# Mutating an antibody Fv against an HTH luxR-type domain

The target is an HTH luxR-type domain-containing protein from Gammaproteobacteria.

Target sequence: MSERELQVMMMITRGTNVQLIAESLHLSAKTVNSYRYRIFIKLKVKNDVELTLLAIRYGIVDSEAVTV

Starting Fv, numbered sequentially along each chain: VH: QVQLQQPGAELVKPGASVKVSCKASGYTVDVAYFYWVKQRPGQGLEWIGRIVNYDGNTNYNQKFKGKATLTVDKSSSTAYMQLSSLTSEDSAVYYCAIELILEDEGMEYWGQGTSVTVSS VL: DIVMTQSQKFMSTSVGDRVSVTCKASQNVRNDLAWYQQKPGQSPKALIYSASSRASGVPDRFTGSGSGTDFTLTISNVQSEDLAEYFCQQHRSDVETFGAGTKLELK

Here is the predicted structure of the unmutated complex.
Amino acid sequence: MSERELQVMMMITRGTNVQLIAESLHLSAKTVNSYRYRIFIKLKVKNDVELTLLAIRYGIVDSEAVTV
Amino acid sequence: QVQLQQPGAELVKPGASVKVSCKASGYTVDVAYFYWVKQRPGQGLEWIGRIVNYDGNTNYNQKFKGKATLTVDKSSSTAYMQLSSLTSEDSAVYYCAIELILEDEGMEYWGQGTSVTVSS
Amino acid sequence: DIVMTQSQKFMSTSVGDRVSVTCKASQNVRNDLAWYQQKPGQSPKALIYSASSRASGVPDRFTGSGSGTDFTLTISNVQSEDLAEYFCQQHRSDVETFGAGTKLELK
């Protein structure tokens, strides 16, 4: 995974929506979604929920840090 | 290399609908954006919308909401655009294009276009 | 929608010249700007992505520049095969938009 993909993954797993990620990283929503789909394929997950659960399972993200 | 195949021409009556296909061949693509673009004779390019093959997510130009409906069949690597309630204003060449999300950059492929003619 | 303006509809040039095609966005699009070439009777071809990145197989004589709202496609050492229409397109917003195009003609 690239540095940018990891950055996007970490923000997704904290509950940040695509628009806020795009603003934070100075990217378009399309570009953020492109990273999001690349992450999904590489980690074999279908959506943000599965990604977050995977990240918690592997200790990358604390379950108490996830914003609902 | 990815190639996009579209039907060459469609002749349709006013008020009818048409469904234009765009089949990606050469390689099976895992995740891609499919784009649709309208070009009337002697005129520029109009962006219609985008669909993602992975989950069917769409974005439409507001001008084409209610006119165009984008769908995708991921198993056949084929995108579709349905145009409804056809009028002479819809007579144009319609291009599909694909952007491979898993490529670094500059990996965009275009179909040859489908000439849609609306006449009685 | 972000309006993309190409103020020159036609530009005349000669082989070997340098020509610049301009594009102005109605809103800040940062570097989310692409350039396309369309030759008569053909599908559009991507030339430049991200304002300045050359697409694969595009000759070095094509150079994209600018950011924010003002963008330029420069063709140095114009060749006869560069006779085409050039479109800018923003991909900053969810709805992408094209400029109206600039036709490059040889004198």

All structures and binding effects here are computed, not measured.

## VH R50K and VL D94T

Q: The starting Fv is the first template. VH R50 grazes target K30, and VL D94 grazes target A29. What do R50K/D94T do?

A: Predicted binding is about the same. VL T94 makes a backbone hydrogen bond to target Q19, while contacts gained and lost elsewhere may cancel out.

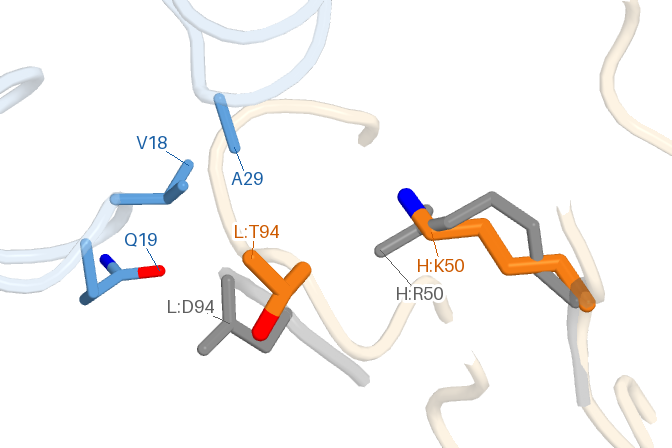
VL D94T and VH R50K with target V18, Q19 and A29 (old side chains gray, new ones orange, target blue). In every panel, a dashed line is a polar contact in that particular model; the discussion ignores those that don't recur across predictions.

## VH L102F and VL D94G

Q: VH L102 in CDR-H3 rests on target R38, and VL D94 skims target A29. How does L102F/D94G fare?

A: The modelled interaction hardly changes. VH F102 also reaches target I41 and K42, but VL R92 loses its hydrogen bond, possibly offsetting this.

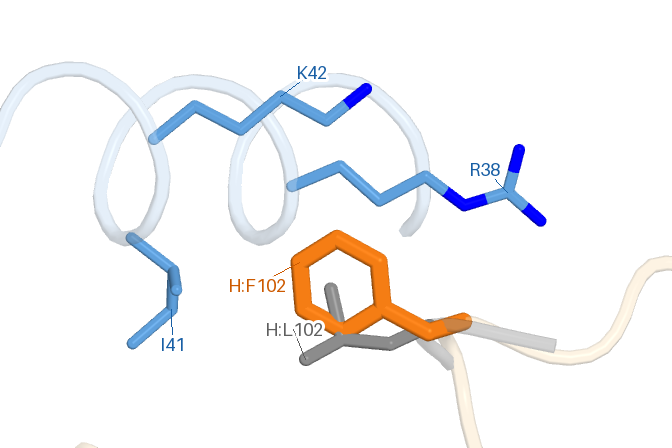
VH L102F with target R38, I41 and K42.

## VH Y33S

Q: VH Y33 in CDR-H1 lies against target K30 and hydrogen-bonds to S34 and the K30 backbone. What follows from Y33S?

A: It is predicted to weaken binding greatly. No reliable pose emerges, but serine is probably too small to replace the ring's packing.

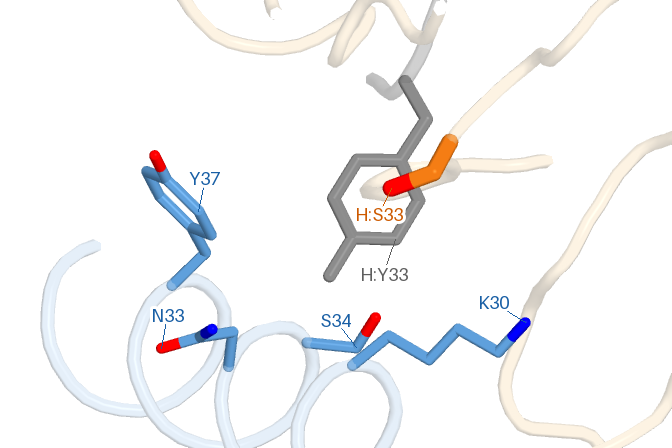
VH Y33S with target K30, N33, S34 and Y37.

## VH V52A/N57S and VL R92Y

Q: In CDR-H2, VH V52 presses on target Y37 and VH N57 brushes it. VL R92 contacts target S28 and hydrogen-bonds to the L27 backbone. What about V52A/N57S/R92Y?

A: This variant is computed to be very unfavorable. Its pose is uncertain, so contacts cannot identify the cause.

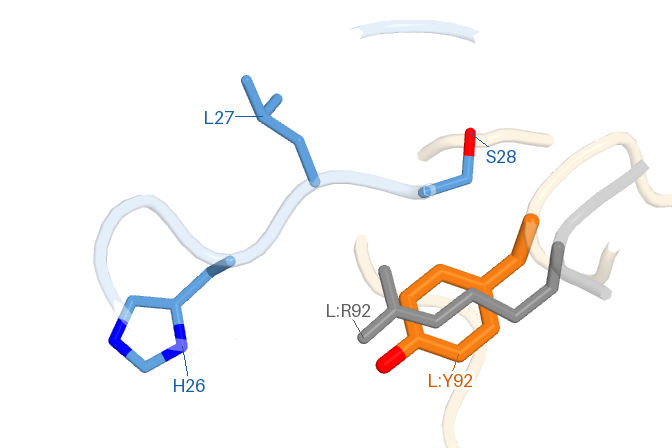
VL R92Y with target H26, L27 and S28.

## VL D94N

Q: VL D94 in CDR-L3 only just reaches target A29. Does removing its charge with D94N matter?

A: Expected affinity stays level. Asparagine makes the same faint contact, suggesting that this peripheral charge contributes little.

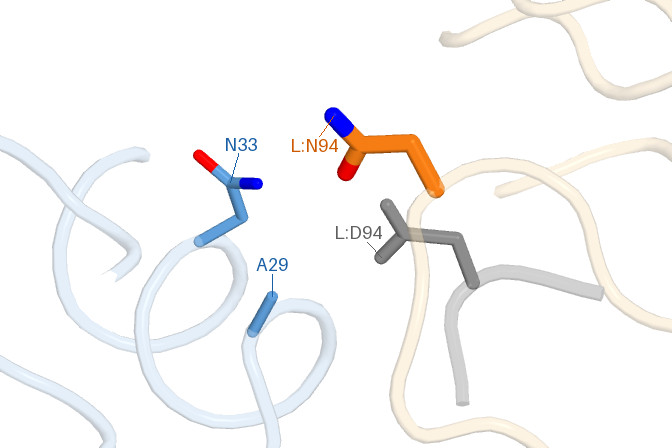
VL D94N with target A29 and N33.

## VH N57H and VL H91W

Q: VH N57 lightly touches target Y37, as VL H91 does target S28 and K30. What do the bulkier N57H/H91W bring?

A: The pair is computed to be roughly neutral. VH H57 remains marginal, and VL W91 settles against target K30 without evident benefit.

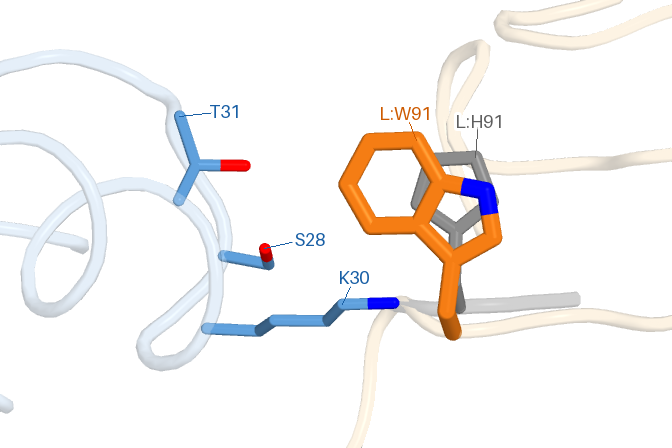
VL H91W with target S28, K30 and T31.

## VH D55F and VL R30K/D94A

Q: VH D55 packs against and hydrogen-bonds to target Y37, VL R30 meets target H26, and VL D94 grazes target A29. How does D55F/R30K/D94A compare?

A: The modelled interaction gets weaker, with no dependable pose. Phenylalanine cannot supply aspartate's hydrogen bond, a plausible cause that is not tested alone.

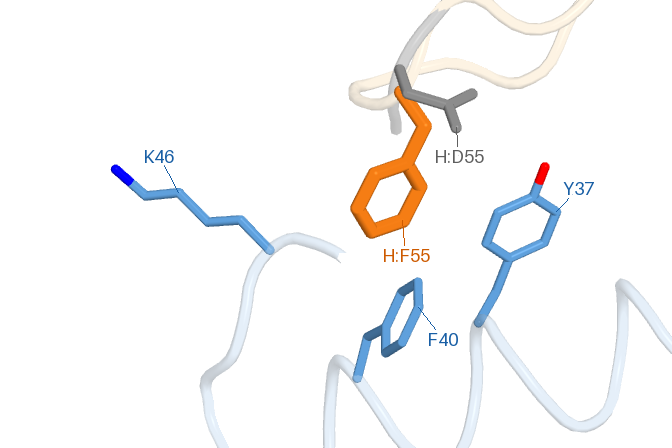
VH D55F with target Y37, F40 and K46.

## VL R92W

Q: VL R92 in CDR-L3 meets a target loop, touching S28 and hydrogen-bonding to the L27 backbone. What does R92W do?

A: It is predicted to strengthen binding, and this variant becomes the template. Tryptophan lies across target L27 and S28. Its broad ring apparently outweighs losing both the hydrogen bond and VL R30's contact with target H26.

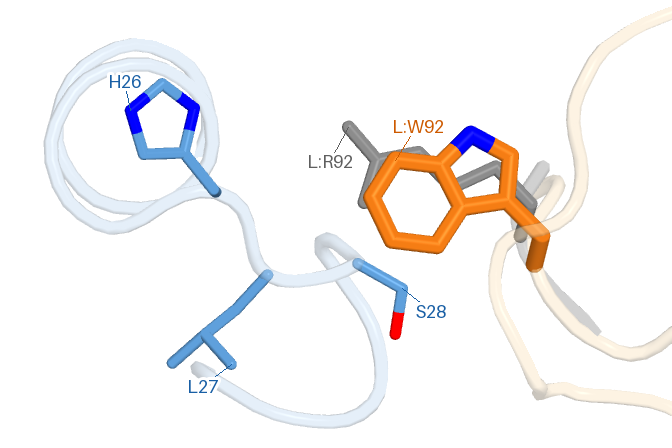
VL R92W with target H26, L27 and S28.

## VH Y54F and VL H91S

Q: VH Y54 in CDR-H2 sits against target Y37, F40 and I41, hydrogen-bonding to the V45 backbone. VL H91 skims target S28. What comes of Y54F/H91S?

A: The pair is expected to enhance affinity and joins the template. VH F54 loses the hydrogen bond, keeps the packing and adds target K46, while VL S91 stays marginal. This largely hydrophobic patch may prefer a ring without a hydroxyl, though either mutation could be responsible.

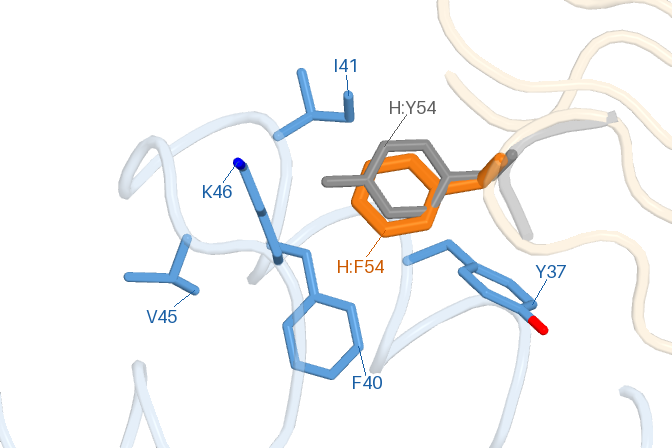
VH Y54F with target Y37, F40, I41, V45 and K46.

## VH Y35V/N57S and VL E96N

Q: Target K30 has a hydrogen bond with VH Y35 and a salt bridge with VL E96. VH N57 brushes target Y37. How does Y35V/N57S/E96N fare?

A: The modelled interaction gets much weaker. VH S57 hydrogen-bonds to target Y37, but VH V35 and VL N96 lose steady contact, and VH Y33 and R50 also lose contacts with K30. Stripping this lysine of partners is the likely cost.

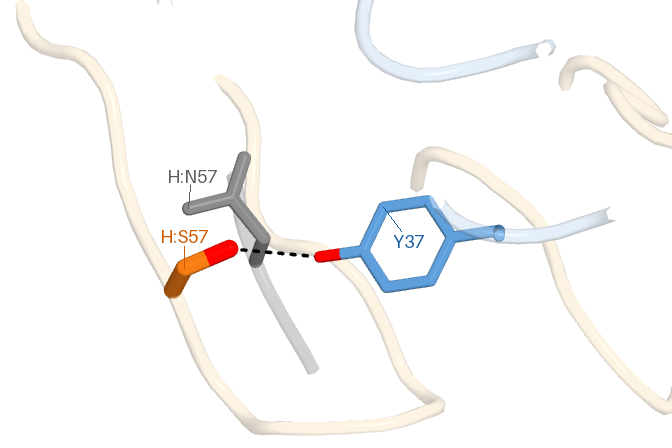
VH N57S with target Y37.

## VH V52I/N57I/E99Q

Q: VH V52 rests on target Y37, VH N57 grazes it, and VH E99 in CDR-H3 forms a salt bridge with target K30. What do V52I/N57I/E99Q do?

A: They are expected to reduce affinity. The isoleucines keep the old contacts, but VH Q99 offers K30 only a hydrogen bond, and positive VH R50 now lies close to that lysine. Poorer charge balance may explain the result.

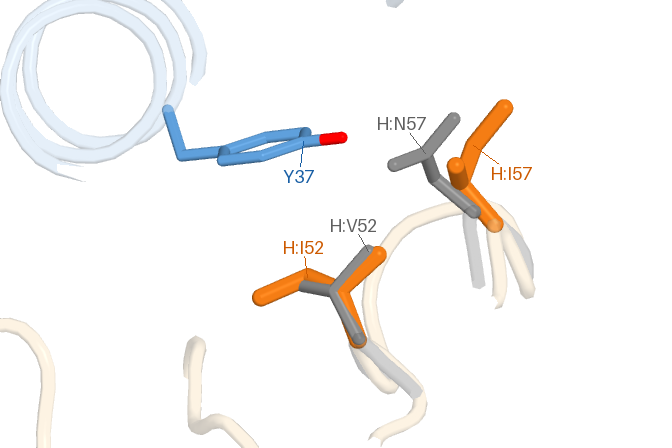
VH V52I/N57I with target Y37.

## VH D30F/F54G/E99M

Q: VH D30 skims target I41, VH F54 covers target Y37, F40, I41 and K46, and VH E99 pairs with target K30. What about D30F/F54G/E99M?

A: Binding is predicted to weaken sharply, and the Fv cannot be placed reliably. Removing both a packing ring and a charge partner is probably too costly.

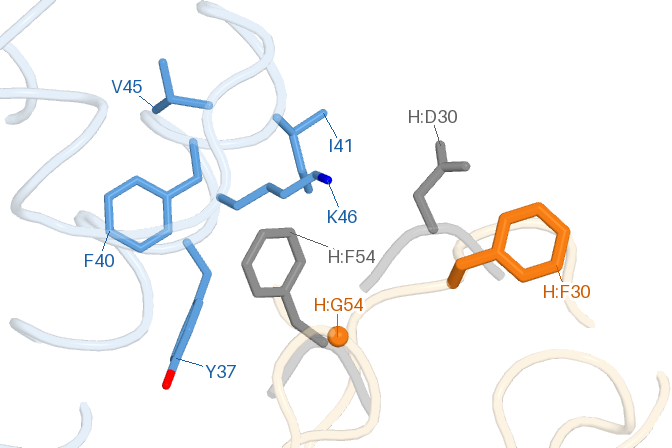
VH D30F/F54G with target Y37, F40, I41 and K46.

## VH Y33F

Q: VH Y33 leans on target K30 and hydrogen-bonds to its backbone and to target S34. What happens when Y33F removes the hydroxyl?

A: Predicted binding holds steady, and the template keeps tyrosine. VH F33 retains only the K30 packing. Set beside Y33S, this suggests that the ring matters more than the hydrogen bonds.

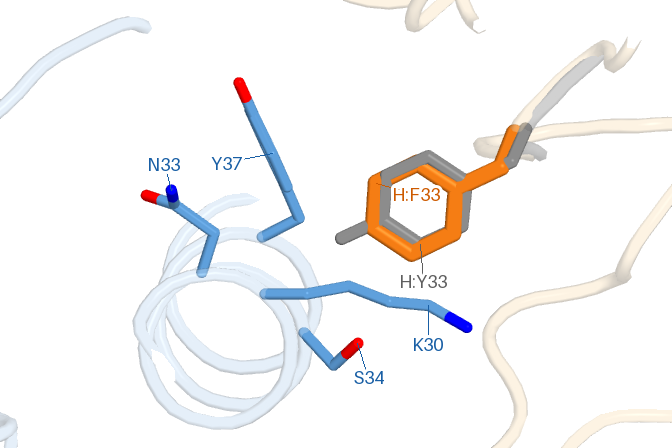
VH Y33F with target K30, N33, S34 and Y37.

## VH V31L/E105D and VL R30N

Q: VH V31 in CDR-H1 contacts target Y37 and I41. VH E105 and VL R30 have no stable target contact in this template. How does V31L/E105D/R30N compare?

A: It is computed to be favorable and becomes the template. VH L31 additionally reaches target R38, VL N30 hydrogen-bonds to the target H26 backbone, and VH D105 stays unengaged. Either new contact may help, despite the loss of VH Y33's hydrogen bonds and VH L102's packing.

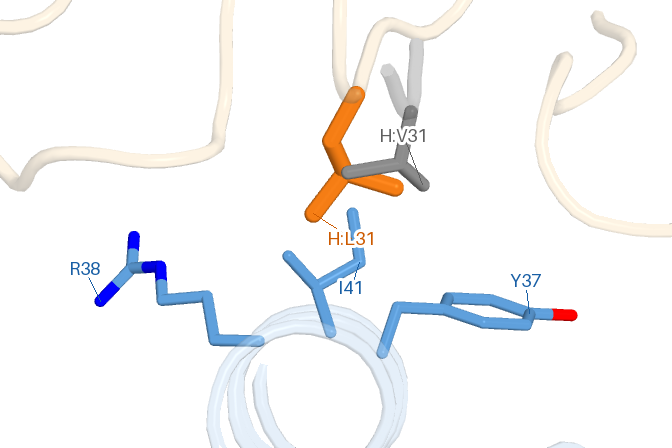
VH V31L with target Y37, R38 and I41.

## VH F54Y and VL W92Y

Q: VH F54 contacts target Y37, F40, I41 and K46, while VL W92 spans target H26, L27 and S28. What do F54Y/W92Y do?

A: Together they are predicted to weaken binding. VH Y54 regains the hydrogen bond to target V45 but loses K46, and VL Y92 covers only target S28. Restored hydrogen bonds, including those of VH Y33, seem not to repay the lost packing.

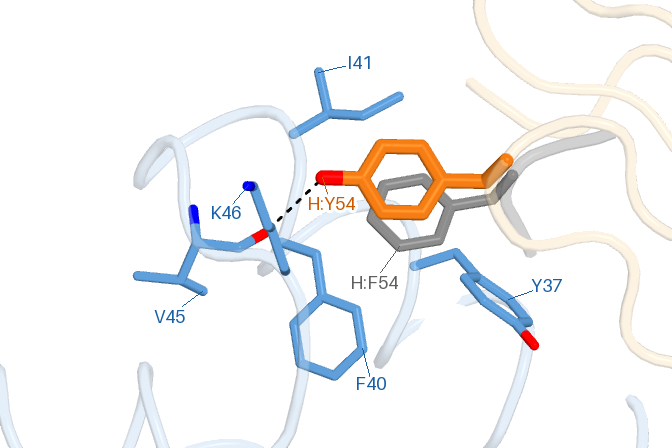
VH F54Y with target Y37, F40, I41, V45 and K46.

## VH L102A

Q: VH L102 now only brushes target R38 and I41. Does L102A matter?

A: The mutation is computed to be about neutral. Alanine still grazes R38, and the longer side chain apparently adds little.

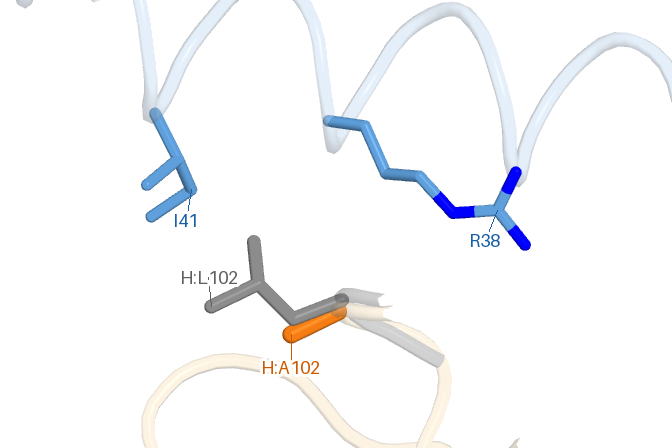
VH L102A with target R38 and I41.

## VL S91N

Q: VL S91 makes faint contact with target S28 and K30. What does S91N change?

A: Expected affinity is much the same, so the template stands. VL N91 remains marginal. VL E96 loses its salt bridge, perhaps offset by VH Y33 regaining a hydrogen bond to target S34.

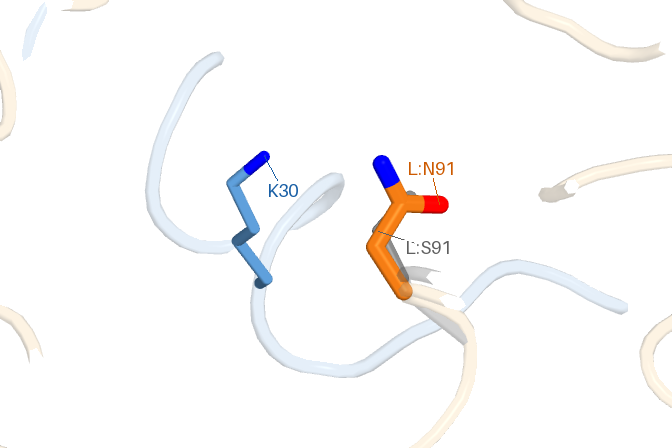
VL S91N with target K30.

## What the predictions favor

The best design carries VH V31L/Y54F/E105D and VL R30N/H91S/R92W. It is predicted to bind far more strongly than the starting Fv, with a confidently modelled interface.

Final Fv: VH: QVQLQQPGAELVKPGASVKVSCKASGYTVDLAYFYWVKQRPGQGLEWIGRIVNFDGNTNYNQKFKGKATLTVDKSSSTAYMQLSSLTSEDSAVYYCAIELILEDDGMEYWGQGTSVTVSS VL: DIVMTQSQKFMSTSVGDRVSVTCKASQNVNNDLAWYQQKPGQSPKALIYSASSRASGVPDRFTGSGSGTDFTLTISNVQSEDLAEYFCQQSWSDVETFGAGTKLELK

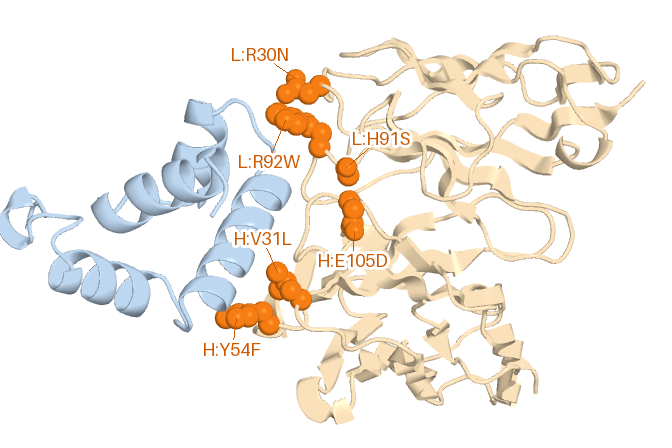
The final complex, with the target pale blue, the Fv pale orange and the mutated side chains as orange spheres.

Around target K30, the predictions favor an aromatic ring at VH 33, a hydrogen-bonding tyrosine at VH 35, and acidic side chains at VH 99 and VL 96. On the target helix bearing Y37, F40 and I41, they favor hydrophobic packing from VH L31, V52 and F54. At that patch's edges, VH D55 hydrogen-bonds to target Y37, VH I101 rests on target S34, and VH D104 forms a salt bridge with target R38. Along the target's H26–S28 loop, they favor tryptophan at VL 92, the only gain traced to a single mutation.

VL 91, VL 94 and VH 102 appear tolerant of change. The predictions argue against shrinking VH 33 to serine and, from combined mutations only, against removing the VH 54 ring, stripping target K30 of its partners, or trading broad packing for extra hydrogen bonds.